# Fitting an antibody to a mayfly helical protein

A tryptophan ends the target's chain, on a short, lysine-rich tail beside a mostly helical binding site. The target is coiled-coil-helix-coiled-coil-helix domain-containing protein 7 from Cloeon dipterum, and the binder is an antibody Fv. Every structure and outcome here is computed, not measured.

Target sequence: MRNDPAKLTSEYNNPCLKEQELSFKCMHDNNFDRDSCTNVFKNYQVCKEFWNHIKVQRRRDGIKPYMPPPEERDQIKSDYLNSRKKW

Starting antibody: VH: QVQLLESGGKLVKPGGSLRLSCAASGFTFSKYDMIWIRQAPGKGLEWISYIDGDGSNIIYADSLMGRFTISRDNAKNSLYLQMNSLRTEDTAVYYCAREINLEEIFKGSKEVSSHWGQGTLVTVSS VL: DIVMTQSPLSLPVTPGEPASISCRSSQSLLDSFGLTFLEWYLQKPGQSPQLLIYLALLNASGVPDRFSGSGSGTDFTLKISRVEAEDAGVYYCMQDLTGRYTFGGGTKVEIK

This is the structural model for those sequences.
Amino acid sequence: MRNDPAKLTSEYNNPCLKEQELSFKCMHDNNFDRDSCTNVFKNYQVCKEFWNHIKVQRRRDGIKPYMPPPEERDQIKSDYLNSRKKW
Amino acid sequence: QVQLLESGGKLVKPGGSLRLSCAASGFTFSKYDMIWIRQAPGKGLEWISYIDGDGSNIIYADSLMGRFTISRDNAKNSLYLQMNSLRTEDTAVYYCAREINLEEIFKGSKEVSSHWGQGTLVTVSS
Amino acid sequence: DIVMTQSPLSLPVTPGEPASISCRSSQSLLDSFGLTFLEWYLQKPGQSPQLLIYLALLNASGVPDRFSGSGSGTDFTLKISRVEAEDAGVYYCMQDLTGRYTFGGGTKVEIK
């Protein structure tokens, strides 16, 4: 699936694609009962807030693309986790 | 499955010393930051000290005034608290606790948890 | 240190009714990457504390969905939609923003 353009475009635009897919799976597995999936939705929200903050910082700093491309995302997460260890 | 077991709590006289141990099992000990917390009888929770997974970053509550030392031995899956110059106000149940691992949040895991041991009682009295 | 102030100190609740516990921090618990480092714990009688909520919002593993965390910045709320007898105990908020942890004073929930 190296050259699936639809998958590449979705991943490029949505750093929380896995969390979104988990939300859909939860709804499907629970007969579309939203209350059964509240924690999965909140986890998706936390993911979106993190990457939106990164995008806002990059826009402020003039670093394009504002949403980091997929290949940079693992390093950005690792850098964040390491910055926590220096406390 | 995750277990933390504190030991070493006993009656000691003011001015004395005591070393507490916390034995960890059921998880990769070196991946988790650890903390000590105490609770005086009938009182709330008070944080004592923090140590990160590899032991390189250590923080103490100011109220300890340099009397306690946290350490870990990742080869033995053990956390320690050396307590010196003990005072009557140090009387408490002492807990070790495993922090949440933020790495799990980025993996989309539903299994984020924290775990506290059952505690060990330290009594400082003449 | 960051001061955590809880209210009320005591909360008697009839089974099946909702409960709400407030926690206020002396400074924002939002880190530079948009995450809010506020946790809620329950200490049931005779037990060690157990994690209920992390990052202000998320239920920890095994925590029933009747528990819900909310809030932003310095004001946080834990809600229990329908209190059960097993929910009795002392609830603590805690911040871990800086590695220098502080707890609220606790809220004792009693089942009437």

Numbering runs sequentially along each chain. Antibody residues are marked heavy or light, and the rest belong to the target. Each mutant is built on, and compared with, the incumbent, the best design so far.

## 1. Light S32L and L58F

Do light S32L and L58F tighten binding? No, predicted binding is far weaker.

In CDR-L1, light Ser32 hydrogen-bonds through the backbone to His53. In CDR-L2, light Leu58 rests against Lys42, Asn43 and Val46. The mutant has no reliable pose, so crowding by either larger side chain is only a guess.

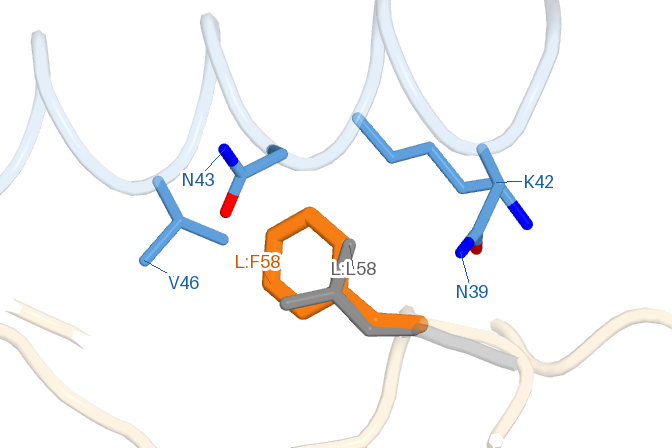
Light L58F, overlaid on the earlier pose near Asn39, Lys42, Asn43 and Val46, with the old side chain gray, the new orange and the target blue. Each close-up shows one of several predicted models, with close polar atoms joined by dashes; only those that persist from model to model count as bonds in the text.

## 2. Heavy F106I

Would heavy F106I hurt the grip? No, it should hold steady.

Heavy Phe106, in CDR-H3, lies against Phe50, Lys77, Tyr80 and Leu81. Isoleucine keeps all but Leu81, suggesting that a smaller hydrophobic group suffices in this pose. Phenylalanine stays.

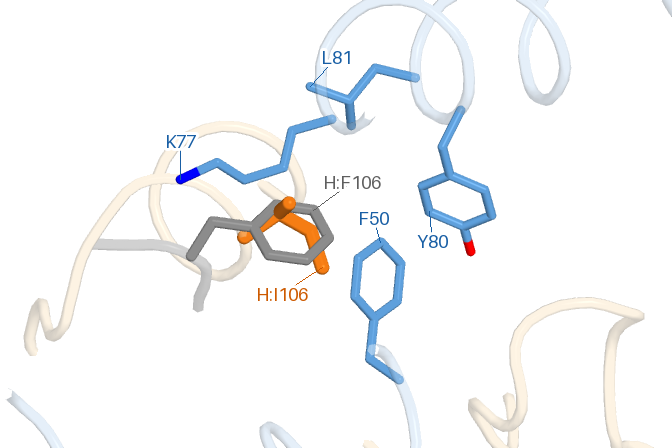
Heavy F106I with Phe50, Lys77, Tyr80 and Leu81.

## 3. Light L35F

Does light L35F make a better or worse binder? A far worse one, by prediction.

Light Leu35, in CDR-L1, nestles against Phe50 and Tyr80. Another ring might seem a natural neighbor, but no dependable pose emerges. Perhaps the space is too tight for it.

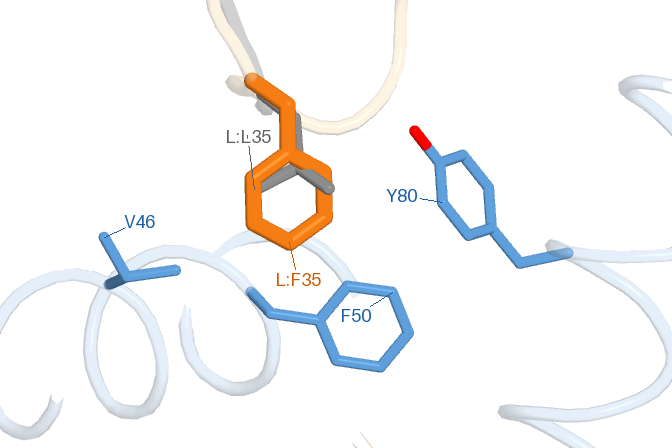
Light L35F with Val46, Phe50 and Tyr80.

## 4. Light L57K

Does light L57K bind more tightly? No, modelled binding is weaker.

Light Leu57, in CDR-L2, leans on Lys42 and makes a backbone hydrogen bond to it. Lysine instead forms a salt bridge with Glu49, and framework residues light Ser68 and Gly69 also lose their bonds to Lys42. The new charge pair apparently cannot replace that anchor.

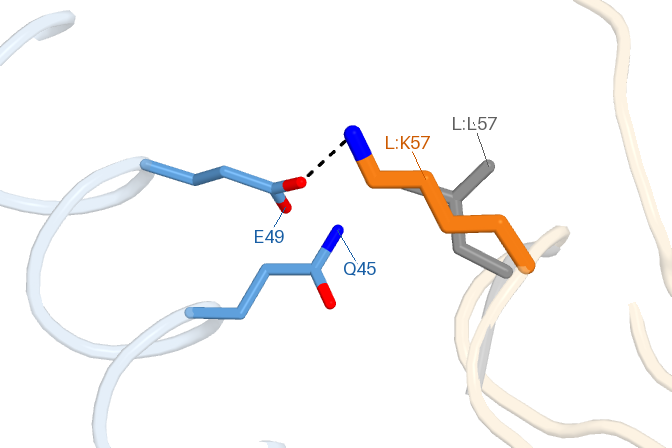
Light L57K near Gln45 and Glu49, with the old binder overlaid on the new pose.

## 5. Light Y101Q

Would light Y101Q loosen the hold? No, it is predicted to improve it.

Neither side chain at this CDR-L3 position touches the target steadily, and light Asp31 stops packing against Tyr80. The contacts do not explain the gain. This mutant becomes the incumbent.

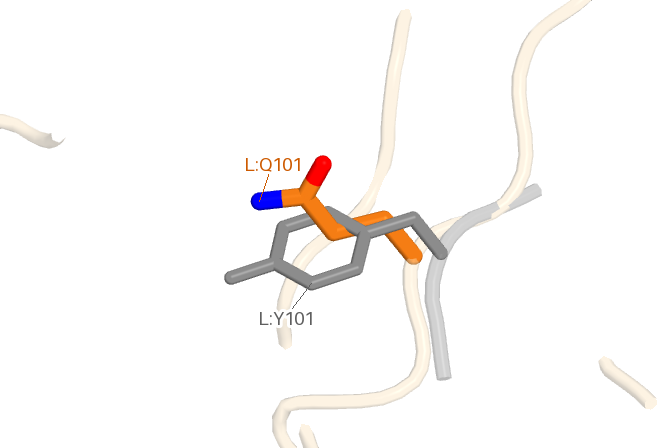
Light Y101Q, with no target residue close enough to draw.

## 6. Heavy E103S and G108L

Is the binder better or worse with heavy E103S and G108L? Better, the prediction says.

Both sit in CDR-H3. Heavy Glu103 lay against Leu81, whereas serine makes a backbone hydrogen bond to Lys77. Heavy Gly108 had no steady contact, whereas leucine covers Val40 and Asn43.

The pose shifts: heavy Phe106 leaves Tyr80 and Leu81 and reaches Glu19, while heavy Tyr50 and Glu99 engage Lys85. Both swaps carry forward, their shares of the credit unresolved by this mutant.

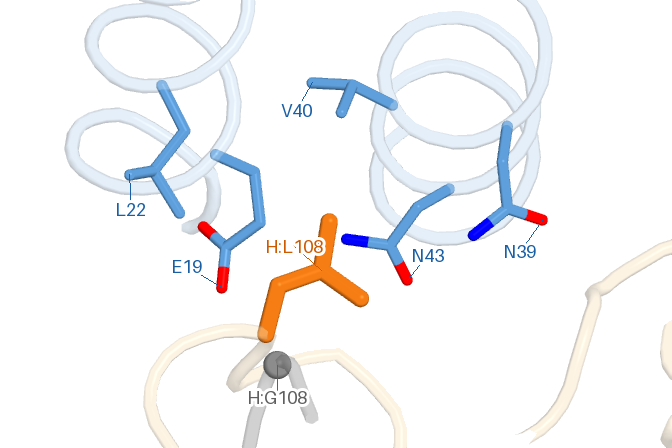
Heavy G108L with Glu19, Leu22, Asn39, Val40 and Asn43.

## 7. Heavy S103E

Does the reversal, heavy S103E, strengthen binding? No, computed binding weakens.

Glutamate trades the Lys77 bond for Leu81 again. Heavy Phe106 returns to Tyr80 and Leu81, losing Glu19, Asn43 and Val46. Serine therefore matters alongside heavy Leu108, probably by letting the loop settle into its new seat.

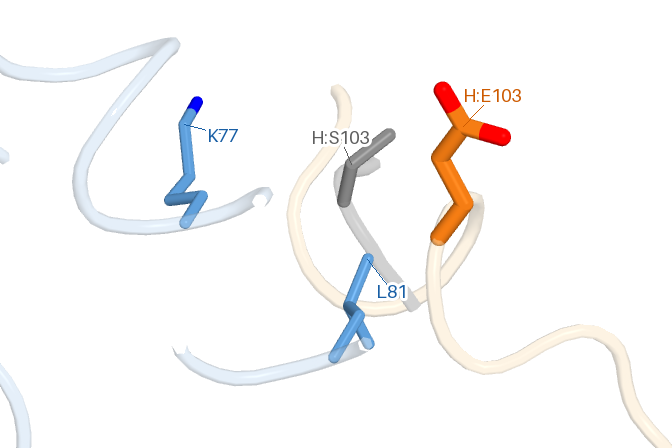
Heavy S103E with Lys77 and Leu81.

## 8. Light F37E

Would light F37E hurt binding? Yes, it is expected to.

Light Phe37, in CDR-L1, packs against Arg84. Glutamate gains a salt bridge there and a hydrogen bond to Tyr80, but heavy Tyr50 and Glu99 lose Lys85, and heavy Leu102 loses Leu81. A ring may suit arginine's flat, charged end better than an acid that must shed water.

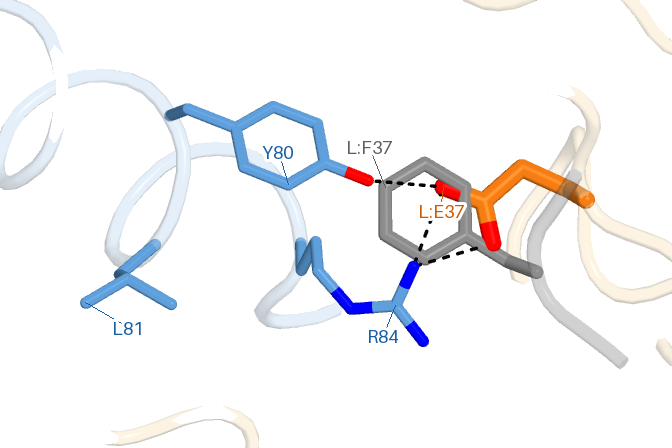
Light F37E with Tyr80, Leu81 and Arg84.

## 9. Heavy S56N and F106L

Do heavy S56N and F106L help or harm? They do great harm in the model.

Heavy position 56, in CDR-H2, has no steady contact either way. Heavy Phe106 now spans Glu19, Val46, Cys47, Phe50 and Lys77, with a backbone bond to Asn43. Leucine keeps only Phe50 and Lys77, taking a backbone bond to the latter as heavy Ser103 loses its own. Poorer filling is plausible, though neither swap is isolated.

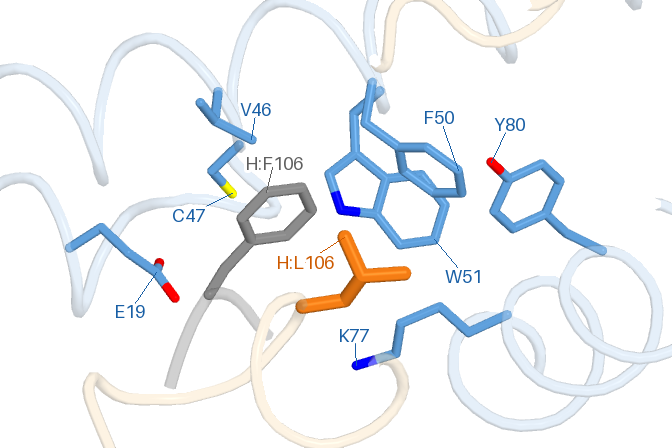
Heavy F106L with Glu19, Val46, Cys47, Phe50, Trp51, Lys77 and Tyr80.

## 10. Heavy L102R and light R100Q

Is binding tighter with heavy L102R and light R100Q? No, it is predicted to be weaker.

In CDR-H3, arginine preserves heavy Leu102's contact with Leu81 but brings positive charge close to Arg84 and Lys85. In CDR-L3, glutamine gives up light Arg100's faint touch on Lys86 and Trp87. Repulsion is a likely cost, though either swap could contribute.

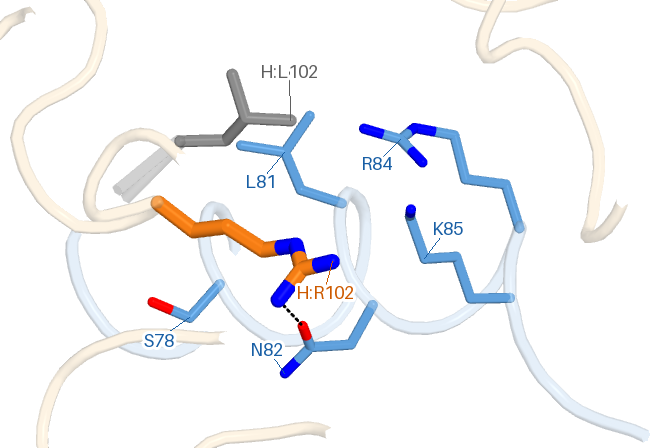
Heavy L102R with Ser78, Leu81, Asn82, Arg84 and Lys85.

## 11. Light G34N and L57D

Would light G34N and L57D weaken the grip? Yes, sharply, by prediction.

Light Gly34, in CDR-L1, only grazes His53, while asparagine hydrogen-bonds to Glu49. Light Asp57 keeps the backbone bond to Lys42 and packs against it, without a salt bridge. Elsewhere, heavy Phe106 loses Glu19 and Asn43, and heavy Leu108 slips from Val40 to Leu22. Unsettling CDR-H3 may outweigh the local gains.

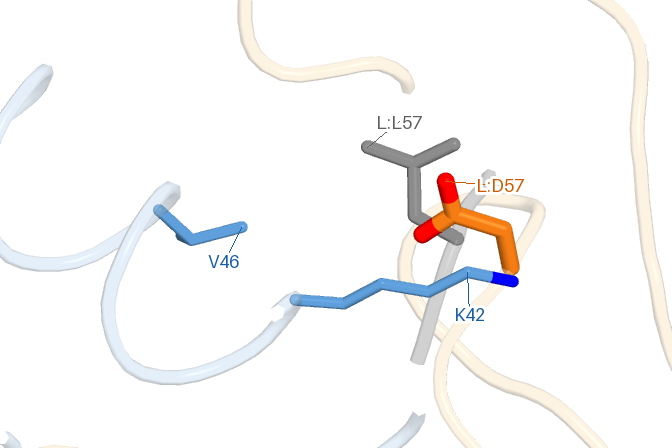
Light L57D with Lys42 and Val46.

## 12. Heavy L108F

Does heavy L108F give a better or worse binder? The modelled binder is worse.

Heavy Leu108 covers Val40 and Asn43. Phenylalanine keeps Val40 and reaches Leu22 and Asn39, but leaves Asn43. Leucine's branched shape seems the better fit, despite touching fewer residues.

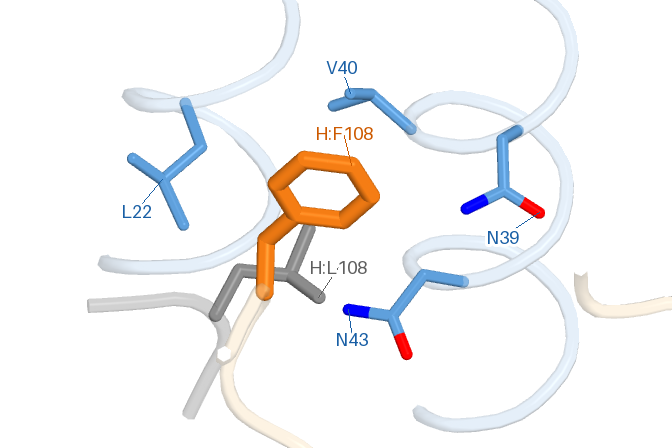
Heavy L108F with Leu22, Asn39, Val40 and Asn43.

## 13. Heavy E104S and light D96G

Do heavy E104S and light D96G tighten binding? No, it is expected to weaken.

Heavy Glu104, in CDR-H3, merely brushes Lys77, and serine makes no steady contact. In CDR-L3, glycine keeps light Asp96's backbone bond to Arg84 but forfeits its salt bridges to Arg84 and Lys85. Heavy Glu99 also loses Lys85. Removing acids opposite a basic patch probably costs attraction.

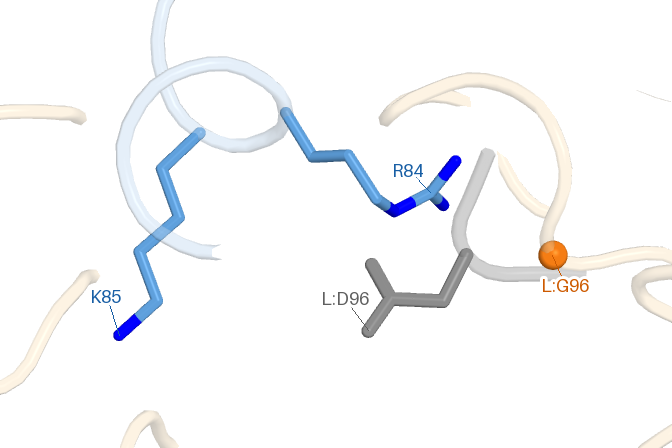
Light D96G with Arg84 and Lys85.

## 14. Heavy D54S and V112N

Would heavy D54S and V112N hurt the hold? No, predicted binding improves.

Neither position, in CDR-H2 and CDR-H3 respectively, has a steady target contact before or after. Light Arg100 gains a hydrogen bond to the Lys86 backbone, while heavy Glu99 loses Lys85 and light Ser68 loses Lys42. Any benefit looks indirect. The pair joins the incumbent.

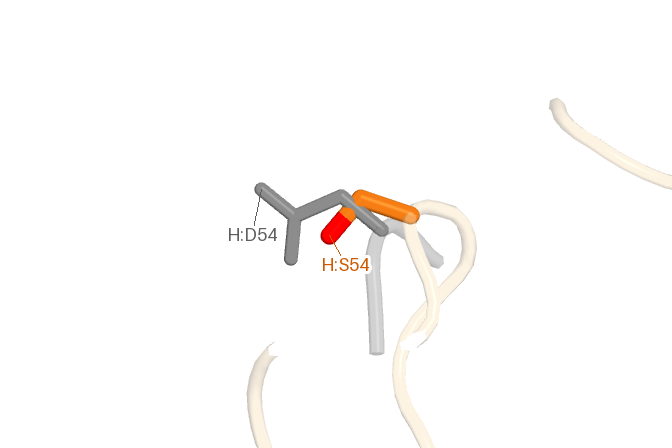
Heavy D54S, with no target residue within drawing range.

## 15. Heavy I105L and F106L

Do heavy I105L and F106L leave the binder better or worse? Worse, as computed.

Heavy Ile105 skims Asn43, Lys77 and Leu81, and its replacement holds none steadily. Heavy Leu106 keeps Val46, Cys47 and Phe50 but drops Glu19, Asn43 and Lys77. Heavy Lys107 gains a salt bridge to Asp74 as light Asp96 loses its bridge to Arg84. Leucine again covers less than the ring, though again with a companion swap.

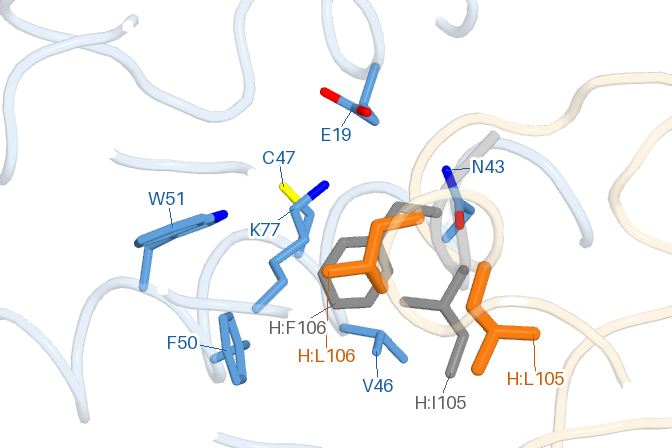
Heavy F106L and I105L with Glu19, Asn43, Val46, Cys47, Phe50, Trp51 and Lys77.

## 16. Heavy L108F and light N59M

Do heavy L108F and light N59M bind more tightly? No, predicted binding is much weaker.

Heavy Phe108 adds Asn39 to leucine's Val40 and Asn43. In CDR-L2, methionine replaces light Asn59's backbone bond to Asn39 with packing, and light Leu57 loses its bond to Lys42. Heavy L108F already fared worse alone, and the lost bonds may compound that.

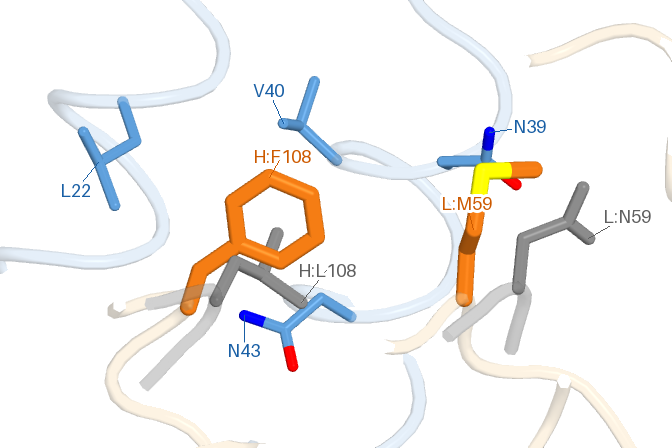
Heavy L108F and light N59M with Leu22, Asn39, Val40 and Asn43.

## 17. Light F37D

Would light F37D weaken binding? Yes, the model expects so.

Aspartate replaces the ring's packing on Arg84 with a salt bridge, and the pose shifts. Heavy Ile105 gains Lys77 and Tyr80, and heavy Tyr50 trades packing on Lys85 for a bond to its backbone, but heavy Tyr50 and Asn57 both lose Trp87. As with glutamate, the charge pair seems to cost packing on the tail.

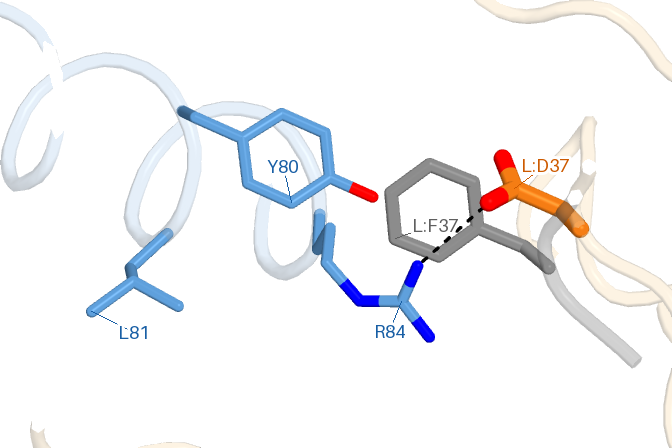
Light F37D with Tyr80, Leu81 and Arg84.

## What this target wants

The best design is mutant 14, carrying light Y101Q and heavy D54S, E103S, G108L and V112N. Its interface is confidently modelled, and it is predicted to bind far better than the start.

Final antibody: VH: QVQLLESGGKLVKPGGSLRLSCAASGFTFSKYDMIWIRQAPGKGLEWISYIDGSGSNIIYADSLMGRFTISRDNAKNSLYLQMNSLRTEDTAVYYCAREINLSEIFKLSKENSSHWGQGTLVTVSS VL: DIVMTQSPLSLPVTPGEPASISCRSSQSLLDSFGLTFLEWYLQKPGQSPQLLIYLALLNASGVPDRFSGSGSGTDFTLKISRVEAEDAGVYYCMQDLTGRQTFGGGTKVEIK

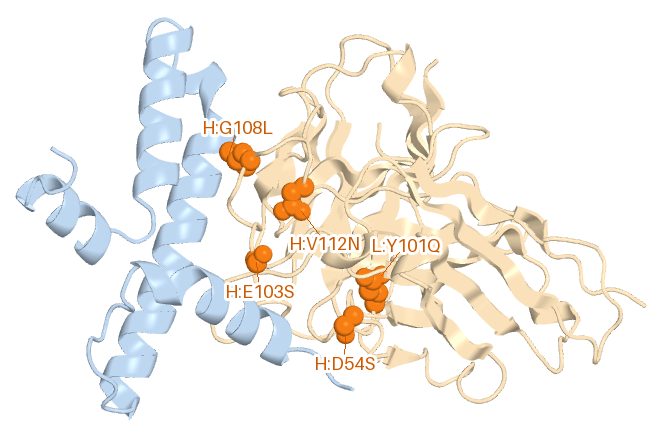
The final complex, with the target pale blue, the binder pale orange and the changed side chains as orange spheres.

On the helices, the predictions favor well-fitted hydrophobic groups: heavy Phe106 across Val46, Cys47 and Phe50, heavy Leu108 on Val40 and Asn43, and light Phe33 and Leu35 against Phe50. Small heavy Ser103 appears to help seat CDR-H3, while light Leu57, Asn59 and Gly69 supply backbone bonds to Lys42 and Asn39.

Toward the basic end, they favor a ring at light 37 and an acid at light 96 for Arg84, with uncharged heavy Leu102 on Leu81. Heavy Tyr50, Asn57 and Ile59 pack against Trp87, and light Thr98 and Arg100 bond to the tail's backbone.

They disfavor rings at light 35 and heavy 108, charges that displace packing at light 37 or 57, and probably positive charge at heavy 102. Here, a new salt bridge is worth little if the surrounding fit suffers.